The target is dihydroneopterin aldolase from Marinimicrobia bacterium.

Target sequence: MYKFLIKEIKIFGYHGVYQEEIKNGQNFYITISYKNILNKKSTIKLENTIDYSEVVKIVSKRFNFRRYNLMENLSKDIHSDIKNNFNVKDLSVEIKKHNPAVGNDVKYISTIYNG

Starting antibody Fv, numbered sequentially along each chain, with its residues marked VH or VL below: VH: EVQLQQSGPELVKPGASVKMSCKASGYIFTYNYMHWVKQKPGQGLEWIGYILTDSGKTKYNEKFKGKATLTSDKSSSTAYMELSSLTSEDSAVYYCARLQQQDYWGQGTLVTVSA VL: DIVMTQSPATLSVTPGDRVSLSCRASQSIDQDLHWYRQKSHESPRLLIKYASFLESGIPSRFSGSGSGSDFTLSINSVEPEDVGVYYCQNAYDGPATFGSGTKLEIK

The two are predicted to dock like this:
Amino acid sequence: MYKFLIKEIKIFGYHGVYQEEIKNGQNFYITISYKNILNKKSTIKLENTIDYSEVVKIVSKRFNFRRYNLMENLSKDIHSDIKNNFNVKDLSVEIKKHNPAVGNDVKYISTIYNG
Amino acid sequence: EVQLQQSGPELVKPGASVKMSCKASGYIFTYNYMHWVKQKPGQGLEWIGYILTDSGKTKYNEKFKGKATLTSDKSSSTAYMELSSLTSEDSAVYYCARLQQQDYWGQGTLVTVSA
Amino acid sequence: DIVMTQSPATLSVTPGDRVSLSCRASQSIDQDLHWYRQKSHESPRLLIKYASFLESGIPSRFSGSGSGSDFTLSINSVEPEDVGVYYCQNAYDGPATFGSGTKLEIK
Repeated sequence: MYKFLIKEIKIFGYHGVYQEEIKNGQNFYITISYKNILNKKSTIKLENTIDYSEVVKIVSKRFNFRRYNLMENLSKDIHSDIKNNFNVKDLSVEIKKHNPAVGNDVKYISTIYNG
Repeated sequence: EVQLQQSGPELVKPGASVKMSCKASGYIFTYNYMHWVKQKPGQGLEWIGYILTDSGKTKYNEKFKGKATLTSDKSSSTAYMELSSLTSEDSAVYYCARLQQQDYWGQGTLVTVSA
Repeated sequence: DIVMTQSPATLSVTPGDRVSLSCRASQSIDQDLHWYRQKSHESPRLLIKYASFLESGIPSRFSGSGSGSDFTLSINSVEPEDVGVYYCQNAYDGPATFGSGTKLEIK
């Protein structure tokens, strides 16, 4: 069983509840991981694989649909959109923000939704 | 620099159809939505609908179902709107736009329906 | 779809006046409301995004307030260049519905 990773899809948007996020926007980094569904002894064929560009498009379309206050809801909706289009196992959606306004020297904050 | 370049003015007869274009540049066309907006002379803005430019899926304001048809061409990064069964009520400026999290407008296409 | 209701339909003012334009949504839309101004023969221009955030290049005499279903655009001291039609626009969901507009004119 193979694990697939689409790491840090970079998209600019205005998601979040903090004033500076809504006013200025920021780059978000979205990571998608999943496992393929293969029978034992199966060879991976094109028909059994997911086109990575289609996953990026699904993520981008949901991200651009509207502004979300909470990353929890955005990640959940992205997860649902992917599940509705592809048959995958152990799907994980991570949304990362750099340099969050949390008072300490935090490098980034991520929201991870596994279903 | 995002740009939305619309086709030129149209002078058309009642009962005919017209198809206008909106060529996009400066962003990834297939990751986004394209909105269309109507404005009759001296009147307000009316949202017509949007198209998901990758899949071709649409949502219409109920008022424009059967009047407007939205399509897109990924290879040319161009969105289209066709208006059918034209009447004087269809004489207006029509805008394509990226809305919600973004704010980019085409320059408008003037449609004049005249016998 | 979410219905946006603007009032008044027309405001006739003298330069220097403080004015307020109202917009009401048919349901709560949080702060997800945009304000546009449109001058004759031009595309609409975004003034304020997400109820209260001035766009770059918009004069500080413009301000926005409100959340939920009731929103206000204010012009602290109207100038002759502010003549035009002002629209609120729902940015909460996919349908980008507009209010009917408020025409601002100089007496």

Every structure here is a prediction, and every verdict on binding comes from scoring a predicted interface, not from measurement.

## Design 1: VH 30 and VH 100

What happens on changing VH threonine 30 to valine and VH glutamine 100 to arginine? In CDR-H1, VH Thr30 grazes the target's Lys57 and Lys61; in CDR-H3, VH Gln100 just reaches target Phe65.

The pair is superior by the score and becomes the working design. The valine rests against Lys57, and the arginine lies along target Phe65 and Arg66. VL Tyr92 and VL Asp93 also engage Arg66, the latter by a salt bridge, while VL contacts with target Tyr14 disappear. Fuller packing probably helps, though neither mutation can be credited alone.

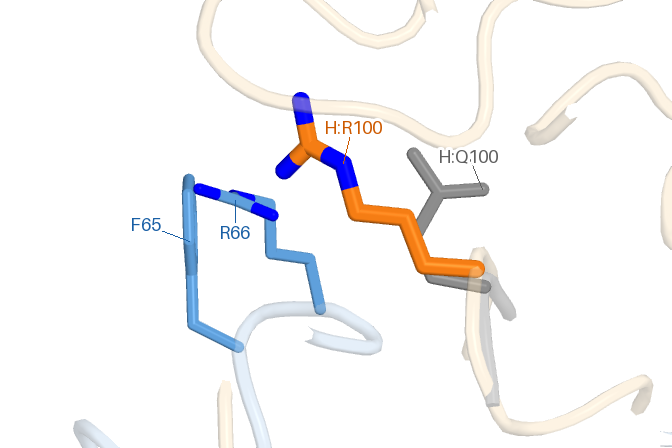
VH glutamine 100 to arginine beside target Phe65 and Arg66, with the old side chain gray, the new one orange and target residues blue. The close-ups each come from a single predicted structure, whose polar contacts are dashed; some don't hold up in repeat predictions, and the text doesn't count them.

## Design 2: VH 52

How does VH leucine 52 to tyrosine fare? This CDR-H2 leucine hardly meets target Lys61.

The design ranks lower and is set aside. The tyrosine packs against Lys61, but VH Asp54 loses its salt bridge to that lysine and VH Tyr33 loses its packing there. The ring may displace more useful partners.

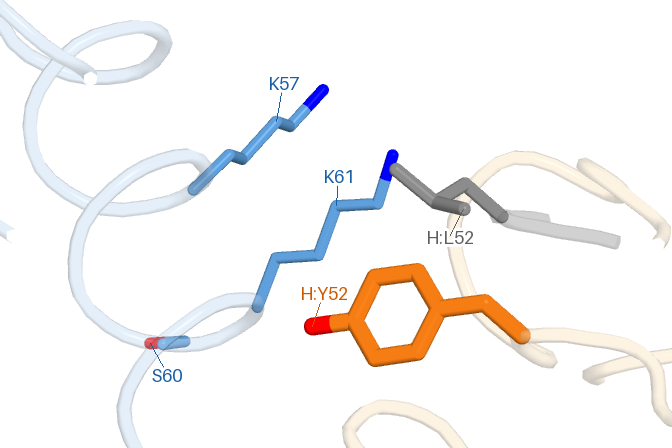
VH leucine 52 to tyrosine, with target Lys57, Ser60 and Lys61.

## Design 3: VH 32

What comes of VH asparagine 32 to phenylalanine? The CDR-H1 asparagine hydrogen-bonds to Asn64 on a target helix.

This is a predicted gain, and it is carried forward. The ring packs against Asn64, suggesting that covering this residue is worth more than a hydrogen bond that water could also supply.

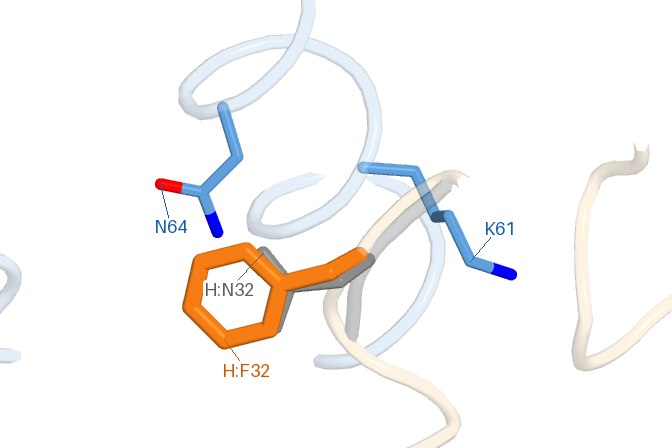
VH asparagine 32 to phenylalanine, with target Lys61 and Asn64.

## Design 4: VH 54 and VL 50

What about VH aspartate 54 to leucine with VL tyrosine 50 to asparagine? The CDR-H2 aspartate forms a salt bridge with target Lys57, close to the like-charged target Glu54. The CDR-L2 tyrosine leans on target Ile22 and Arg67.

By the model, this design is far less likely to bind, and it is dropped. The leucine packs against target Lys57 and Ile58 but cannot pair charges, and the shorter asparagine keeps only Ile22. Either loss could be responsible.

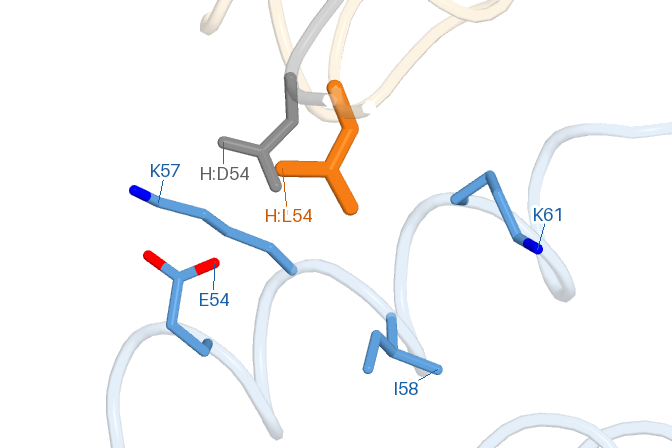
VH aspartate 54 to leucine, with target Glu54, Lys57, Ile58 and Lys61.

## Design 5: VH 52

How does VH leucine 52 to aspartate compare? The leucine still only brushes target Lys61.

The mutation is predicted to be advantageous and joins the working design. The aspartate packs against Lys61 and forms a salt bridge with it. Since tyrosine also packed here yet ranked lower, a compact, oppositely charged side chain seems to be what counts.

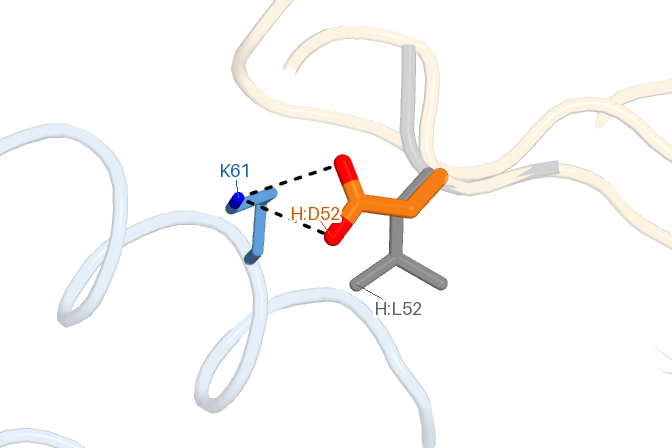
VH leucine 52 to aspartate, with target Lys61.

## Design 6: VH 32 and VL 92

What follows from VH phenylalanine 32 to leucine and VL tyrosine 92 to isoleucine? The phenylalanine covers target Asn64, and the CDR-L3 tyrosine lies against target Arg66.

The result is a predicted loss, so both rings stay. The leucine still meets Asn64, while the isoleucine trades packing for a backbone hydrogen bond to Arg66. Flat rings may cover these side chains better, but the effects cannot be separated.

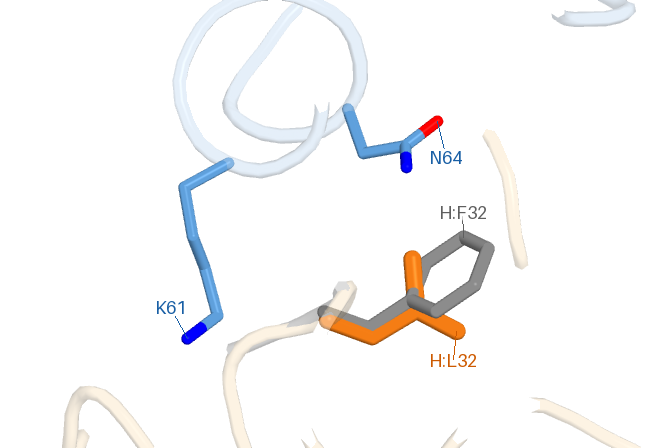
VH phenylalanine 32 to leucine, with target Lys61 and Asn64.

## Design 7: VH 55

Does VH serine 55 to asparagine matter? This CDR-H2 serine has no consistent contact with the target.

The ranking hardly moves, and the serine stays. The asparagine only skims target Lys61, probably too lightly to contribute.

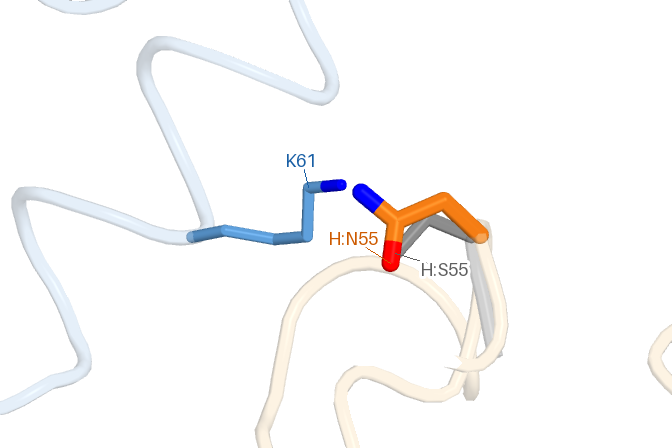
VH serine 55 to asparagine, with target Lys61.

## Design 8: VH 101 and VL 94

What do VH glutamine 101 to glutamate and VL glycine 94 to isoleucine do? The CDR-H3 glutamine hydrogen-bonds to the backbone of target Tyr14, Phe63 and Arg66, and packs against Arg66 and Arg67. The CDR-L3 glycine grazes target Phe65.

The pair is inferior by the score and is discarded. The glutamate merely rests on Tyr14, the isoleucine adds little, and VL packing on Arg66 weakens. Glutamate lacks the amide group that donates hydrogen bonds to backbone carbonyls, a likely cause, although the isoleucine may share the blame.

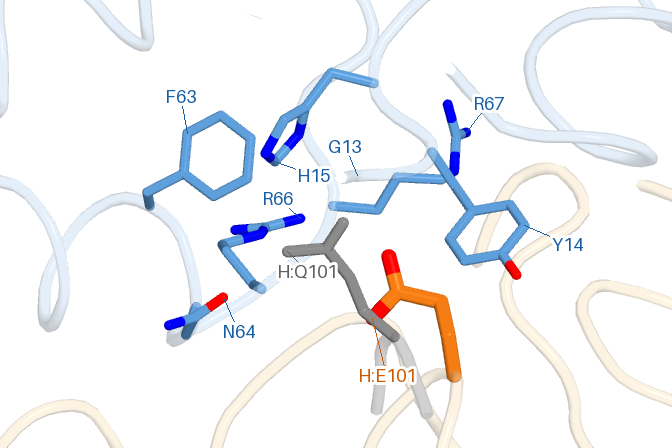
VH glutamine 101 to glutamate, with target residues including Tyr14, Phe63, Arg66 and Arg67.

## Design 9: VH 102

What is the effect of VH glutamine 102 to leucine? This CDR-H3 glutamine makes no lasting target contact.

It is predicted to be tolerated, but is not adopted. The leucine just reaches target Phe12 and Tyr14. VL contacts with Tyr14 return while some packing on target Arg66 and Arg67 goes, so the changes may cancel.

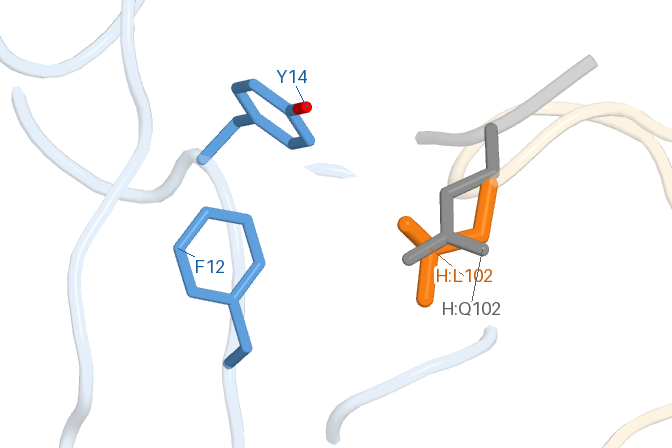
VH glutamine 102 to leucine, with target Phe12 and Tyr14.

## Design 10: VH 31

How does VH tyrosine 31 to aspartate turn out? The CDR-H1 ring lies across the target's helical Val56, Lys57 and Ser60, and its backbone hydrogen-bonds to target Asn64.

The mutation is predicted to be damaging, so the tyrosine remains. Aspartate keeps the backbone bond but loses the packing. Despite the nearby target lysines, this position appears to need breadth more than negative charge.

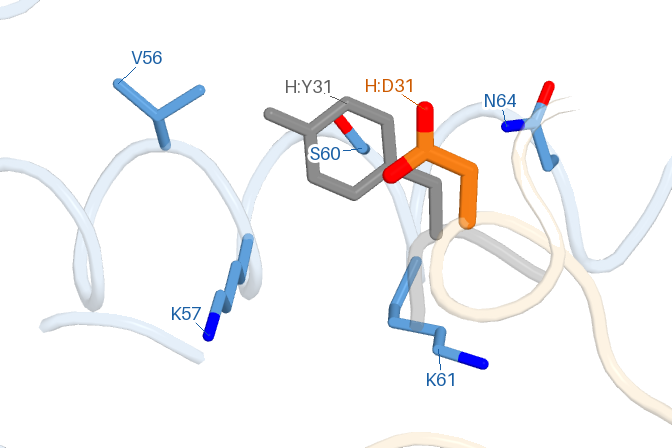
VH tyrosine 31 to aspartate, with target Val56, Lys57, Ser60, Lys61 and Asn64.

## Design 11: VL 50

And VL tyrosine 50 to methionine? The tyrosine packs against target Ile22 and Arg67.

The two designs rank about level, and the working design stands. Methionine reaches the same residues, suggesting that a long side chain can do the ring's job.

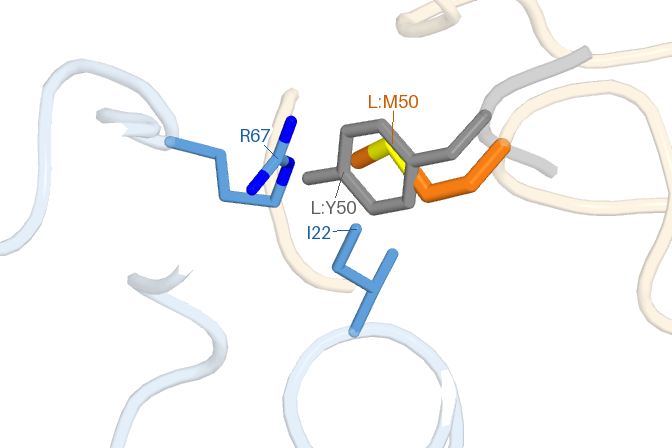
VL tyrosine 50 to methionine, with target Ile22 and Arg67.

## Design 12: VH 33 and VL 92

What results from VH tyrosine 33 to threonine with VL tyrosine 92 to phenylalanine? The first, in CDR-H1, contacts target Lys61 and Phe65; the second contacts target Arg66.

The score is essentially unchanged, and neither mutation is kept. The threonine only brushes Phe65, and the phenylalanine only brushes Arg66. The contacts do not explain why this lost packing costs so little.

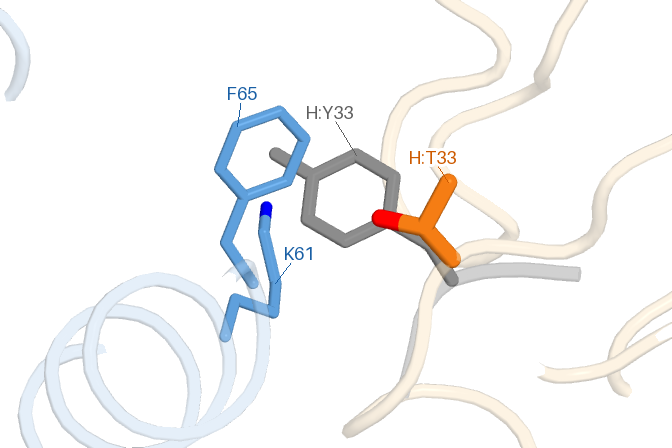
VH tyrosine 33 to threonine, with target Lys61 and Phe65.

## Design 13: VH 31 and VH 54

Where do VH tyrosine 31 to glutamine and VH aspartate 54 to leucine lead? The tyrosine covers target Val56, Lys57 and Ser60, and the aspartate now bridges to target Lys57 and Lys61.

This design ranks lower and is left behind. The glutamine keeps only Ser60 and the backbone bond to target Asn64, while the leucine replaces the salt bridges with packing on target Lys57 and Ile58. Both losses echo earlier designs, and either may matter.

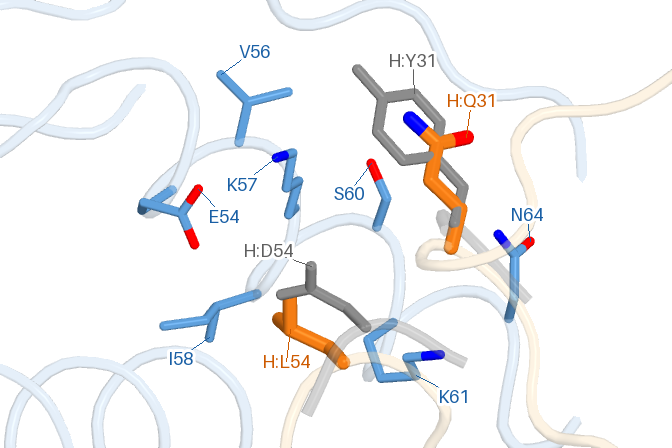
VH tyrosine 31 to glutamine and VH aspartate 54 to leucine, with target residues including Val56, Lys57, Ile58, Ser60 and Lys61.

## Design 14: VH 100 and VL 50

What happens with VH arginine 100 to leucine and VL tyrosine 50 to arginine? The arginine lies on target Phe65 and Arg66, the tyrosine on target Ile22 and Arg67.

By the model, binding is about as likely as before, so the working design holds. Both replacements preserve the packing, though the new arginine puts a like charge near Arg67. Reach may matter more than charge at these positions.

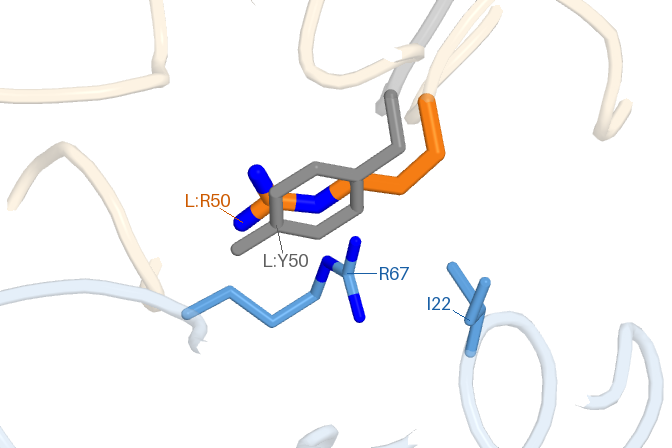
VL tyrosine 50 to arginine, with target Ile22 and Arg67.

## Design 15: VH 54 and VL 32

How do VH aspartate 54 to asparagine and VL aspartate 32 to glutamine fare? The first forms salt bridges with target Lys57 and Lys61; the second, in CDR-L1, with target Arg67.

The pair is predicted to be tolerated, without displacing the working design. The asparagine stays against Lys57 and hydrogen-bonds to target Glu54, while the glutamine packs on Arg67 and bonds to its backbone. These contacts, with relief of the repulsion from Glu54, may offset the lost salt bridges.

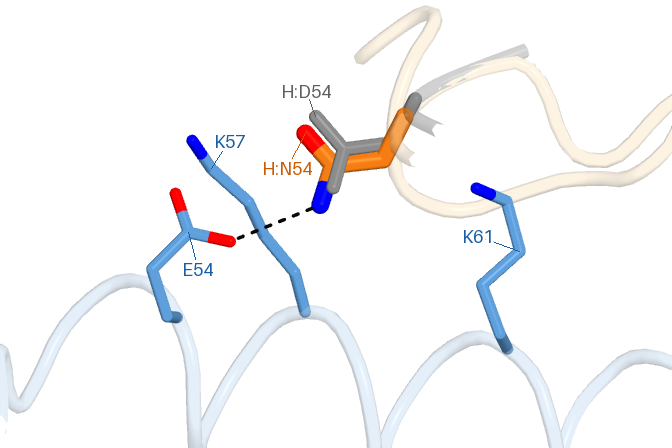
VH aspartate 54 to asparagine, with target Glu54, Lys57 and Lys61.

## Design 16: VH 54 and VL 32

What of VH aspartate 54 to proline with VL aspartate 32 to lysine? Again, the VH aspartate pairs with target Lys57 and Lys61, and the VL aspartate with target Arg67.

The predicted loss is large, and the design is rejected. The model cannot place the antibody with confidence, so no new contacts can be read. Proline might distort CDR-H2, and lysine might repel Arg67.

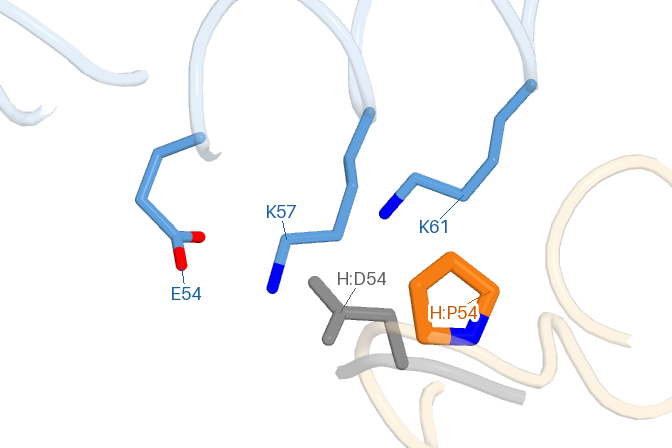
VH aspartate 54 to proline, laid onto the earlier design's pose, with target Glu54, Lys57 and Lys61.

## What the predictions favor

Design 5 is the best overall, ranking far above the start with a confidently predicted interface. It carries VH threonine 30 to valine, asparagine 32 to phenylalanine, leucine 52 to aspartate and glutamine 100 to arginine.

Final sequence: VH: EVQLQQSGPELVKPGASVKMSCKASGYIFVYFYMHWVKQKPGQGLEWIGYIDTDSGKTKYNEKFKGKATLTSDKSSSTAYMELSSLTSEDSAVYYCARLRQQDYWGQGTLVTVSA VL: DIVMTQSPATLSVTPGDRVSLSCRASQSIDQDLHWYRQKSHESPRLLIKYASFLESGIPSRFSGSGSGSDFTLSINSVEPEDVGVYYCQNAYDGPATFGSGTKLEIK

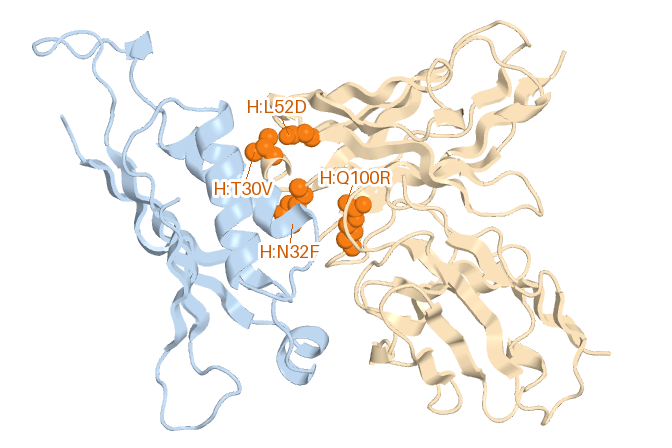
The whole final complex, with the target pale blue, the binder pale orange and side chains that differ from the start as orange spheres.

Along the target helix bearing Lys57, Lys61 and Asn64, the predictions favor aromatic rings at VH 31 and VH 32, aspartate at VH 52 and a small polar residue at VH 54. Around target Phe65, Arg66 and Arg67, they favor glutamine at VH 101 for backbone hydrogen bonds, enough bulk to pack at VH 100 and VL 50, and aspartate or glutamine at VL 32. Little seems to depend on VH 55 or VH 102.

They disfavor tyrosine at VH 52 and aspartate at VH 31. On the weaker evidence of paired mutations, they also argue against leucine or proline at VH 54, glutamate at VH 101, asparagine at VL 50 and lysine at VL 32.